Student: The target is the putative ubiquitin thioesterase otu1 from Schizosaccharomyces pombe: MSSLRLRLKYENQSAVETVEANATVGSFLDLVAAKFSLPRNSIALKFGFPPQDIPLVNSDVPLSTLVSSGQQILVLKNAATSFSTNEPAKPPIPNAATKPTFPPQTEISNPPAVSHQSKNTSQDPPYVSTPIGDIALRVMPDDNSCLFRALSKPLGFSPYELREIVANQVLSNPDIYSTAILGKPSIEYASWIRKETSWGGYIELSILSSHFGVEICSVDVKTGRVDSYNPQPATGQRTYIVYSGIHYDLAALAAVLWDTDVDVVLFDASDVTITPYVQQLASLLKNMHYYTDTASFSIRCTICGTGLVGEKDATAHALATGHTQFGEY

The starting binder is a nanobody: DVQLVESGGGLVQPGGSLRLSCAASGFTFSHYDVGWFRQAPGKEREFIGAISGGGSYTYYAVSEKGRFTISRDNSKNTLYLQMNSLRPEDTAVYYCAAQFGTSYEYRSPTAYDYWGQGTLVTVSS

Predicted starting complex, target first:
């Protein structure tokens, strides 16, 4: 009997599952409910482009009549009749995304495996080959939320939710997050960090690593320096971000170089081998001049932390952002 | 129930303009990045552009720069696509989509959790 290999996606969790070709919609729904710890009757499944509902009312229908091997199945948590999406805070991801299993690839032909030898384009992400696979740079959109976007998959929350967590921690702990630490009163800082135009930095990394119990390692492209936030993480897990001077990106173990949904982005914090691999990636990026030399900045925006060279840059920054407070870098 | 409903499609002459709307319900709209895709018959789906949750940042496919404008009104839970200087090659079904934030890639359809049913745009000479 042949099998179906399907990519399941639930929020920031992804898994590849192999099911028997005679699996029914009902038996597949049971597997999905168990995999993501969801109430069976709260699940909606979609496939294809544009994503279309898999009919769940006919649970005896063979799944293979509806979907093909290699397809992505979107798993959504909806009430069958009355579920309302109210996302004041997304529930913490259980533990499925924190220990991704690299699936065996022997039964399903992976299209990138066919094209590995011919796919060295300028559009490939930077990566290094290691004994455990490809450690790749996942480039964040060029906006001021790049830190939060880089952390969204490892931590399991959207950039907006991460900003809100930071703001709430600042407001709830004014003795820790004083004006001396923040550079402004905690109420003003909380309002500021909630804006998607505000850059995150080391304060946000410290708060998020502590809140989620995850070590965050920032690897500097220019120097190779590793800054560790929460080095004894309660979850025993670590994630790596890559700092290029004014931008944060994510380092991932790319099971499929062109498919970010199956990336491994959380690592065992006790695994001493991963940091050197990410430092190899940083070295590659340094040779590509993938960094901004912050040592040449003479001034800094005290509102968003942007480094600026001279009065002309400060004026351009003020016009673009409305920020008019500057200090020495 | 999460819904995205596109409207504003139709027949338009080359060189004309259309404004598409996408009404969102069932989720906190301002927390999601949202985008537009299109698919012509027999062709692969194509990314048009996306806009950040607060509306401060837009991202366009290189080929669409200058002709199309994406905007959103979070008070109305609505995403917009203004299309100008339309060409016969723009004939397609246009879809809106919302990204939960589980991906670092806004151009890939697999990054989007919720999709509309589409609205047909026909540009006929």
């Amino acid at each position: 009997m042949s099998s179906l290999r399907l990519r399941l996606k639930y929020e920031n969790q992804s898994a590849v599952e192999t099911v028997e070709a005679n699996a029914t919609v009902g038996s597949f729904l049971d597997l999905v409910a168990a995999k993501f710890s969801l109430p069976r009757n709260s699940i909606a499944l979609k496939f294809g482009f544009p994503p279309q509902d898999i009919p769940l009312v006919n649970s005896d229908v063979p799944l293979s009549t509806l979907v093909s091997s290699g397809q992505q199945i979107l798993v959504l948590k909806n009430a069958a009749t009355s579920f309302s999406t109210n996302e004041p805070a997304k529930p913490p991801i259980p533990n499925a995304a924190t220990k991704p299993t690299f699936p065996p690839q022997t039964e399903i032909s992976n299209p990138p495996a066919v094209s590995h030898q011919s796919k060295n384009t300028s559009q490939d992400p930077p990566y290094v080959s290691t004994p455990i696979g490809d450690i790749a740079l996942r480039v964040m959109p060029d906006d001021n939320s790049c830190l939060f976007r880089a952390l969204s998959k490892p931590l399991g929350f959207s950039p907006y939710e991460l900003r809100e967590i930071v703001a709430n921690q600042v407001l709830s702990n004014p003795d820790i997050y004083s004006t001396a630490i923040l550079g402004k009163p905690s109420i003003e800082y909380a309002s500021w960090i909630r804006k998607e135009t505000s850059w995150g930095g080391y304060i946000e990394l410290s708060i998020l690593s502590s809140h989620f119990g995850v070590e965050i390692c920032s690897v500097d492209v220019k120097t190779g320096r590793v800054d560790s936030y929460n080095p004894q993480p309660a979850t025993g897990q670590r994630t790596y971000i890559v700092y290029s001077g004014i931008h944060y990106d994510l380092a991932a173990l790319a099971a499929v170089l062109w498919d970010t949904d199956v990336d491994v982005v959380l690592f065992d914090a006790s695994d001493v081998t991963i940091t050197p691999y990410v430092q190899q990636l940083a070295s590659l990026l340094k040779n590509m001049h993938y960094y901004t030399d912050t040592a040449s900045f003479s001034i800094r925006c005290t509102i968003c932390g942007t480094g600026l060279v001279g009065e002309k840059d400060a004026t351009a920054h003020a016009l673009a952002t409305g920020h008019t407070q500057f200090g020495e870098y | 129930d999460v819904q995205l409903v596109e409207s504003g499609g139709g027949l338009v002459q080359p060189g004309g303009s259309l404004r598409l709307s996408c009404a969102a319900s069932g989720f906190t709209f301002s927390h999601y990045d949202v985008g537009w895709f299109r698919q012509a018959p027999g062709k692969e789906r194509e990314f048009i552009g996306a806009i950040s949750g607060g509306g401060s940042y837009t991202y366009y496919a290189v080929s669409e720069k200058g002709r199309f404008t994406i905007s959103r009104d979070n008070s109305k839970n609505t995403l917009y696509l203004q299309m100008n200087s339309l060409r016969p090659e723009d004939t397609a079904v246009y879809y809106c989509a919302a990204q939960f934030g589980t991906s670092y890639e806004y151009r890939s359809p697999t990054a989007y959790d919720y999709w509309g049913q589409g609205t047909l745009v026909t540009v006929s000479s």

Where does it sit?

Tutor: Structures and outcomes here are all computed, with each edit's effect inferred from a predicted interface rather than measured. Numbering is sequential along each chain, not by an antibody scheme. The binder's CDR1 meets target Arg149 and Tyr160, CDR2 gathers around target Glu196 and the loop from Pro141 to Asn144, and CDR3 reaches toward target Met140 and Lys153.

Student: What's the predicted effect of Y104E on binding?

Tutor: Strongly negative. In CDR3, Tyr104 lies against target Arg138, Met140, Lys153, Leu250 and Thr260 and hydrogen-bonds to Asp263. With glutamate, the binder cannot be placed reliably. A small charged group probably cannot replace that broad aromatic surface. The starting design remains the incumbent.

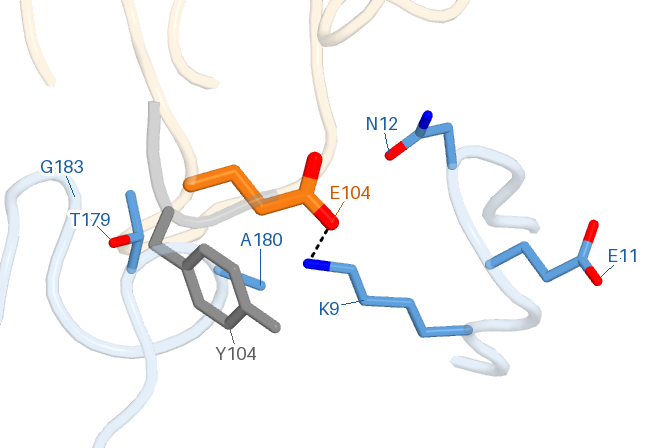
Y104E is shown with the old binder overlaid on the new pose, the old side chain gray, the new orange, and target residues including Lys9, Glu11 and Thr179 blue. Only one of the repeated predictions is pictured each time, with dashes for its possible hydrogen bonds; the text goes by what most predictions agree on, which may be fewer bonds.

Student: Compare Q99D/Y106F with the incumbent: which binds more tightly?

Tutor: The candidate is predicted to, and it becomes the incumbent. In CDR3, neither Gln99 nor Asp99 keeps contact with the target, while Phe106 rests on target Pro141 as tyrosine does. The pose shifts, but these contacts don't explain the gain.

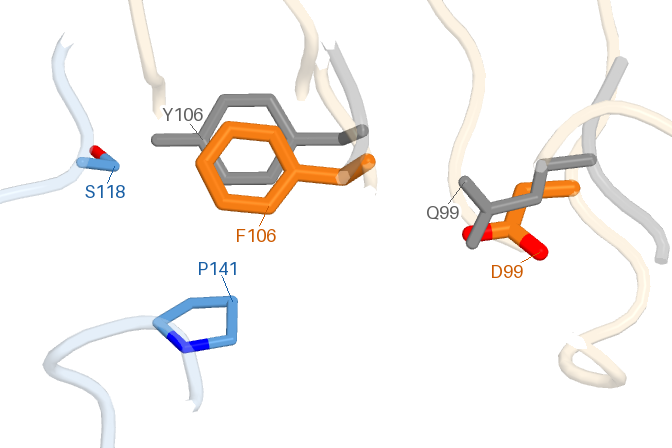
Q99D/Y106F is shown with target Ser118 and Pro141.

Student: After D99M/F106Y, how well does it bind?

Tutor: Probably about as well as before, so the incumbent stays. Binder Met99 finds no steady partner, and Tyr106 adds a hydrogen bond to target Ser118. Other contacts form as the binder moves, but its Tyr104 loses target Arg138, Thr260 and Asp263, perhaps an even trade.

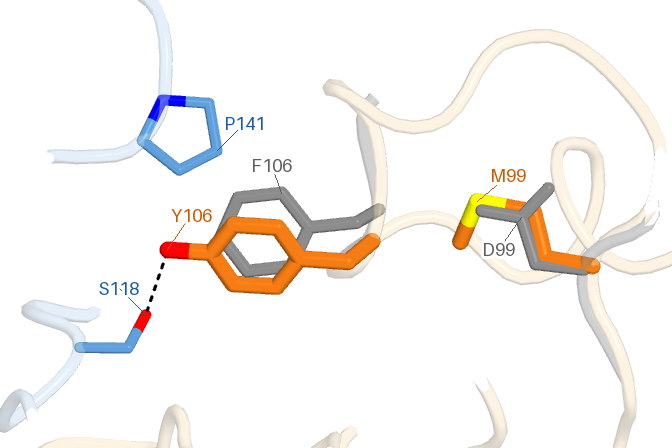
D99M/F106Y is overlaid with target Ser118 and Pro141.

Student: Is it correct that F106Y/R107T outperforms the incumbent?

Tutor: No; predicted binding is on par, and neither edit is kept. Binder Tyr106 touches target Ser118 as well as Pro141. Its neighbour at 107 only grazes the target around Lys119, whether arginine or threonine, so its charge may matter little.

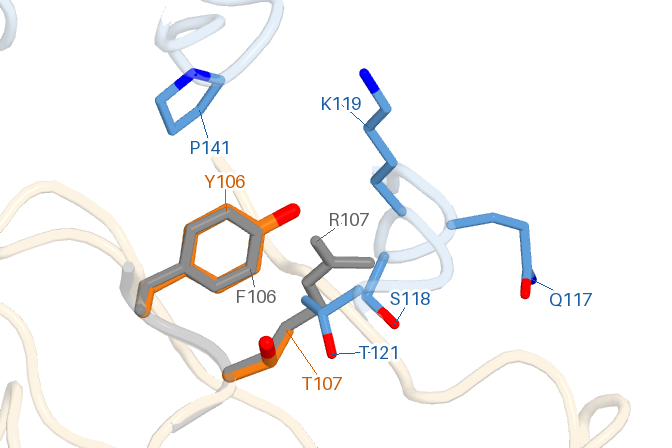
F106Y/R107T is overlaid near target Ser118, Lys119, Thr121 and Pro141.

Student: Would you keep Y32L/S56N or drop it?

Tutor: Either way; predicted binding doesn't shift, so the incumbent stands. In CDR1, Leu32 gives up only glancing contact with target Ser158 and Glu161. In CDR2, Asn56 loses serine's side-chain hydrogen bond to target Glu196 but keeps the backbone one and reaches Thr197, which may compensate.

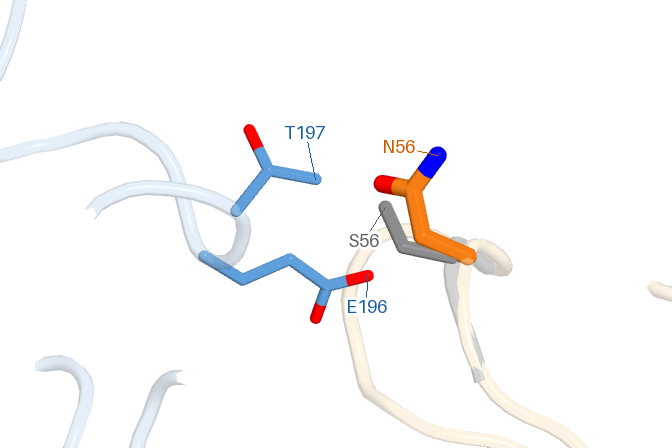
S56N is overlaid beside target Glu196 and Thr197.

Student: Is T102V/F106Y/T110R likely to gain or lose affinity?

Tutor: It is predicted to gain slightly, and all three CDR3 edits carry forward. Binder Thr102 only brushes target Lys153, whereas nonpolar Val102 settles against Gly156 and Phe157. Binder Tyr106 stays on target Pro141. Arg110 replaces threonine's hydrogen bond to target Asp261 with salt bridges to Asp259 and Asp261, though it also nears the target's positive Lys9. Either packing or charge pairing could help.

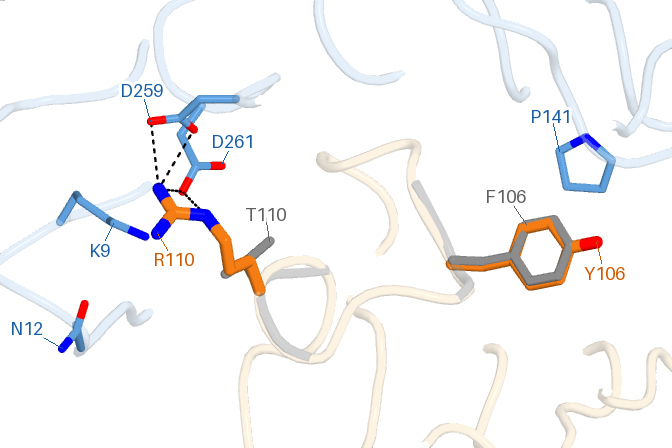
F106Y/T110R is overlaid with target Lys9, Pro141, Asp259 and Asp261.

Student: What's the expected effect of A50T/V102T/Y106F?

Tutor: Negative, so it is dropped. Binder Thr102 leaves target Gly156 and Phe157 for Asn12, while Phe106 retains target Pro141. Position 50 in CDR2 has no lasting target contact as alanine or threonine. This candidate alone can't say which edit hurts.

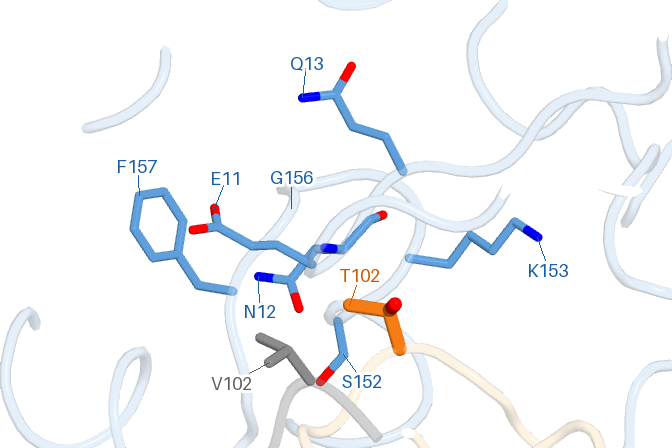
V102T is shown with target Asn12, Gly156 and Phe157.

Student: Which binds more tightly, G53Y/D99E/Y106F or the incumbent?

Tutor: Neither; they look equivalent in the predictions, and the incumbent stays. In CDR2, Gly53 hardly reaches target Glu196, whereas Tyr53 lies against Tyr160 and Glu196 and hydrogen-bonds to Arg163. Binder positions 99 and 106 keep their roles, but Gly101 loses its backbone hydrogen bond to target Ser152. Gains and losses may cancel.

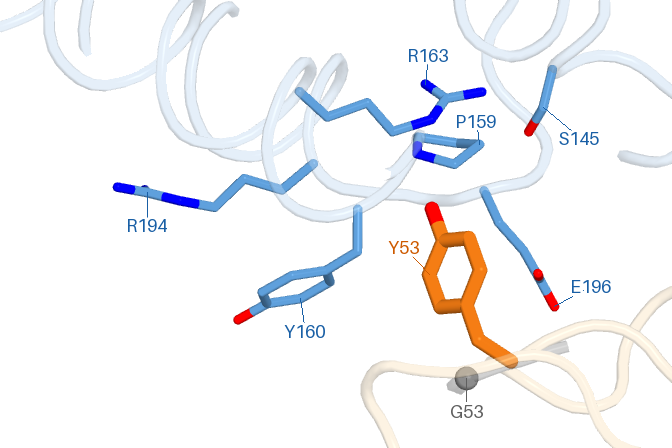
G53Y is shown with target Tyr160, Arg163 and Glu196.

Student: How well does it bind after just V102T/Y106F?

Tutor: About as well as before, by prediction, so nothing is adopted. Binder Thr102 keeps target Gly156 but loses Phe157, and Phe106 still meets target Pro141. The earlier losing candidate differs only by A50T, implicating that edit, perhaps because its branched side chain disturbs the binder itself. This result also suggests that Arg110 underlies the earlier slight gain.

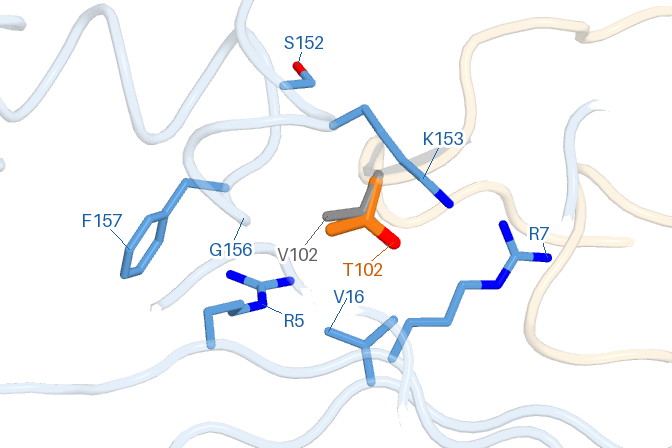
V102T is shown near target Lys153, Gly156 and Phe157.

Student: Is it correct to say that G54E/F100R outperforms the incumbent?

Tutor: Yes; it is predicted to bind better and takes over. In CDR2, Glu54 keeps glycine's backbone hydrogen bond to target Glu196, adding packing and a bond to that residue's backbone despite their like charges. In CDR3, Arg100 only skims target Ser158, as phenylalanine does. The added contacts may outweigh the repulsion, but neither edit is tested alone.

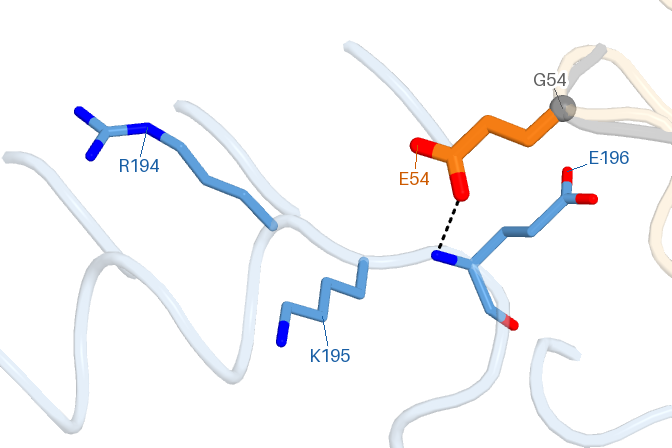
G54E is overlaid beside target Arg194, Lys195 and Glu196.

Student: Would you keep or drop Y59L?

Tutor: Drop it; predicted binding suffers. In CDR2, Tyr59 rests on target Pro141 and Asp143 and hydrogen-bonds to the latter. Leucine, shorter and without a hydroxyl, holds neither. The binder also shifts, losing backbone bonds to target Glu196 and Ser152, so tyrosine may help set the pose.

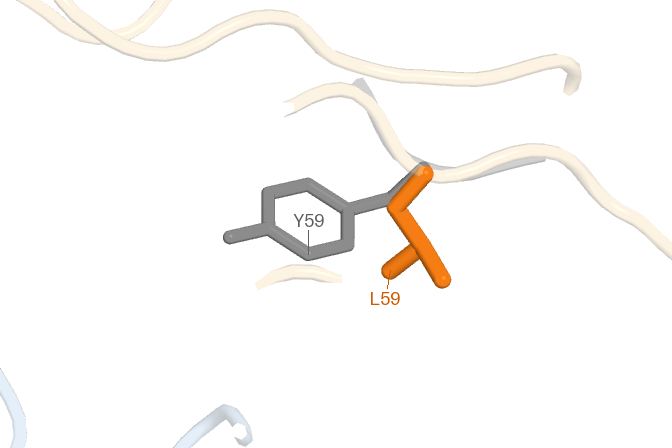
Y59L is overlaid with no target residue close enough to draw.

Student: Assess whether E54G/F100R's reversal at 100 matters along with position 102: does E54G/R100F/V102I gain or lose affinity?

Tutor: It is expected to lose a little, so the incumbent holds. Binder Gly54 surrenders the side-chain contacts with target Glu196, Phe100 remains marginal, and Ile102 touches target Gly156 instead of Phe157. Undoing the previous gain plausibly accounts for this, though isoleucine's share is unclear.

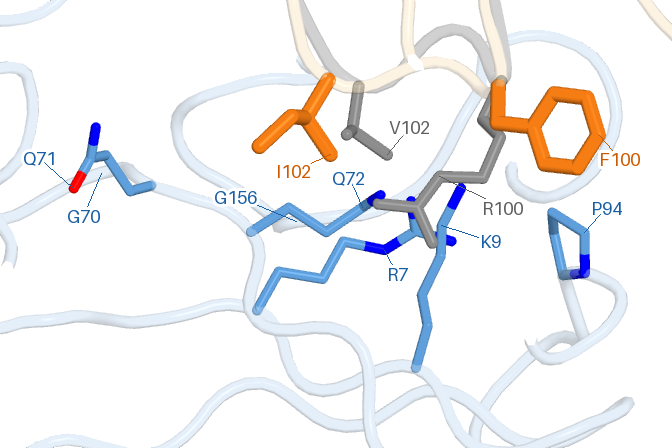
R100F/V102I is overlaid with target residues including Arg7, Lys9 and Gly156.

Student: What's the predicted effect of G53Y alone?

Tutor: Positive, and it is kept. Binder Gly53's backbone hydrogen bond to target Glu196 gives way to a ring lying against Tyr160 and Glu196, probably filling space that glycine leaves empty. The same edit appears earlier in a level candidate, with different residues at binder positions 54, 99, 100 and 106, so its company seems to matter.

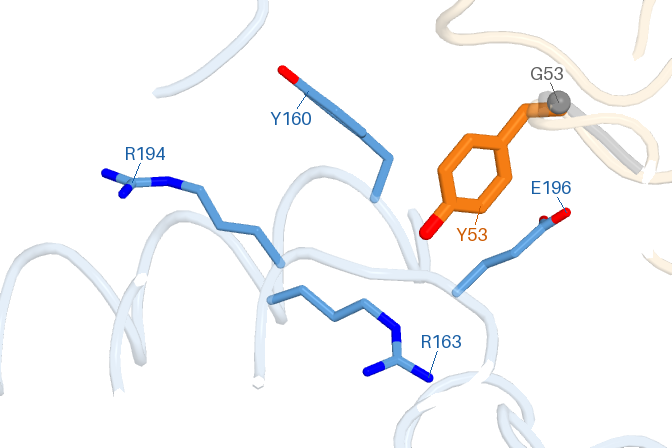
G53Y is overlaid with target Tyr160, Arg163, Arg194 and Glu196.

Student: Compare S108Y with the incumbent: which binds more tightly?

Tutor: Neither; their predicted binding is equivalent, so serine stays. This CDR3 position has no stable target contact either way. Elsewhere, CDR2 gains contacts with target Ala113 and Val114 while CDR3 loses bonds to target Ser152 and Asp259.

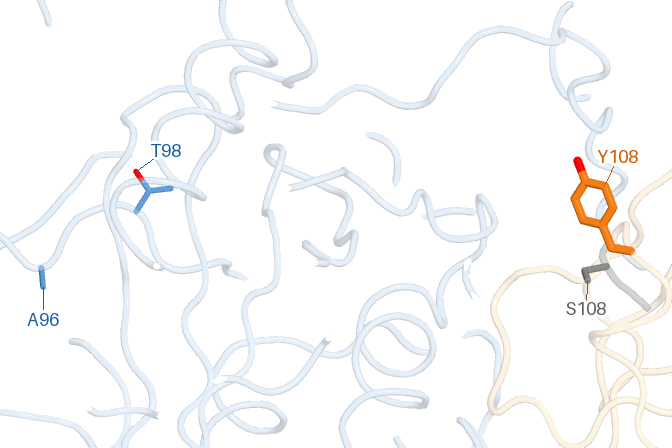
S108Y is shown with target Ala96 and Thr98.

Student: Which design comes out best overall?

Tutor: The one carrying G53Y/G54E/Q99D/F100R/T102V/T110R, predicted to bind far better than the start, with a confidently modelled interface: DVQLVESGGGLVQPGGSLRLSCAASGFTFSHYDVGWFRQAPGKEREFIGAISYEGSYTYYAVSEKGRFTISRDNSKNTLYLQMNSLRPEDTAVYYCAADRGVSYEYRSPRAYDYWGQGTLVTVSS

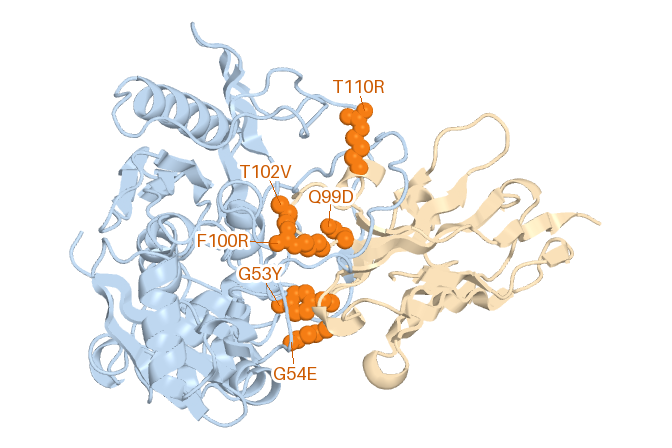
The whole final complex is shown with the target pale blue, the binder pale orange, and side chains that differ from the start as orange spheres.

Student: So what does this target want from a binder?

Tutor: The predictions favor tyrosines at binder position 104, against the target patch around Met140 and Leu250; at 59, against target Pro141 and Asp143; and at 53, against target Tyr160 and Glu196. Binder Tyr57, never edited, lies on target Asn144 and Thr197, and either tyrosine or phenylalanine serves at binder position 106.

Around those rings, binder residues 52 and 54 to 56 hydrogen-bond to target Glu196. Binder Asp33 pairs with target Arg149, Arg110 with target Asp259 and Asp261, and, in the final model, Arg100 with target Glu161. Binder Glu54 and Arg100 are supported only as a pair, while positions 99, 102, 107 and 108 look fairly tolerant. The predictions argue against glutamate at 104, leucine at 59 and, by inference, threonine at 50.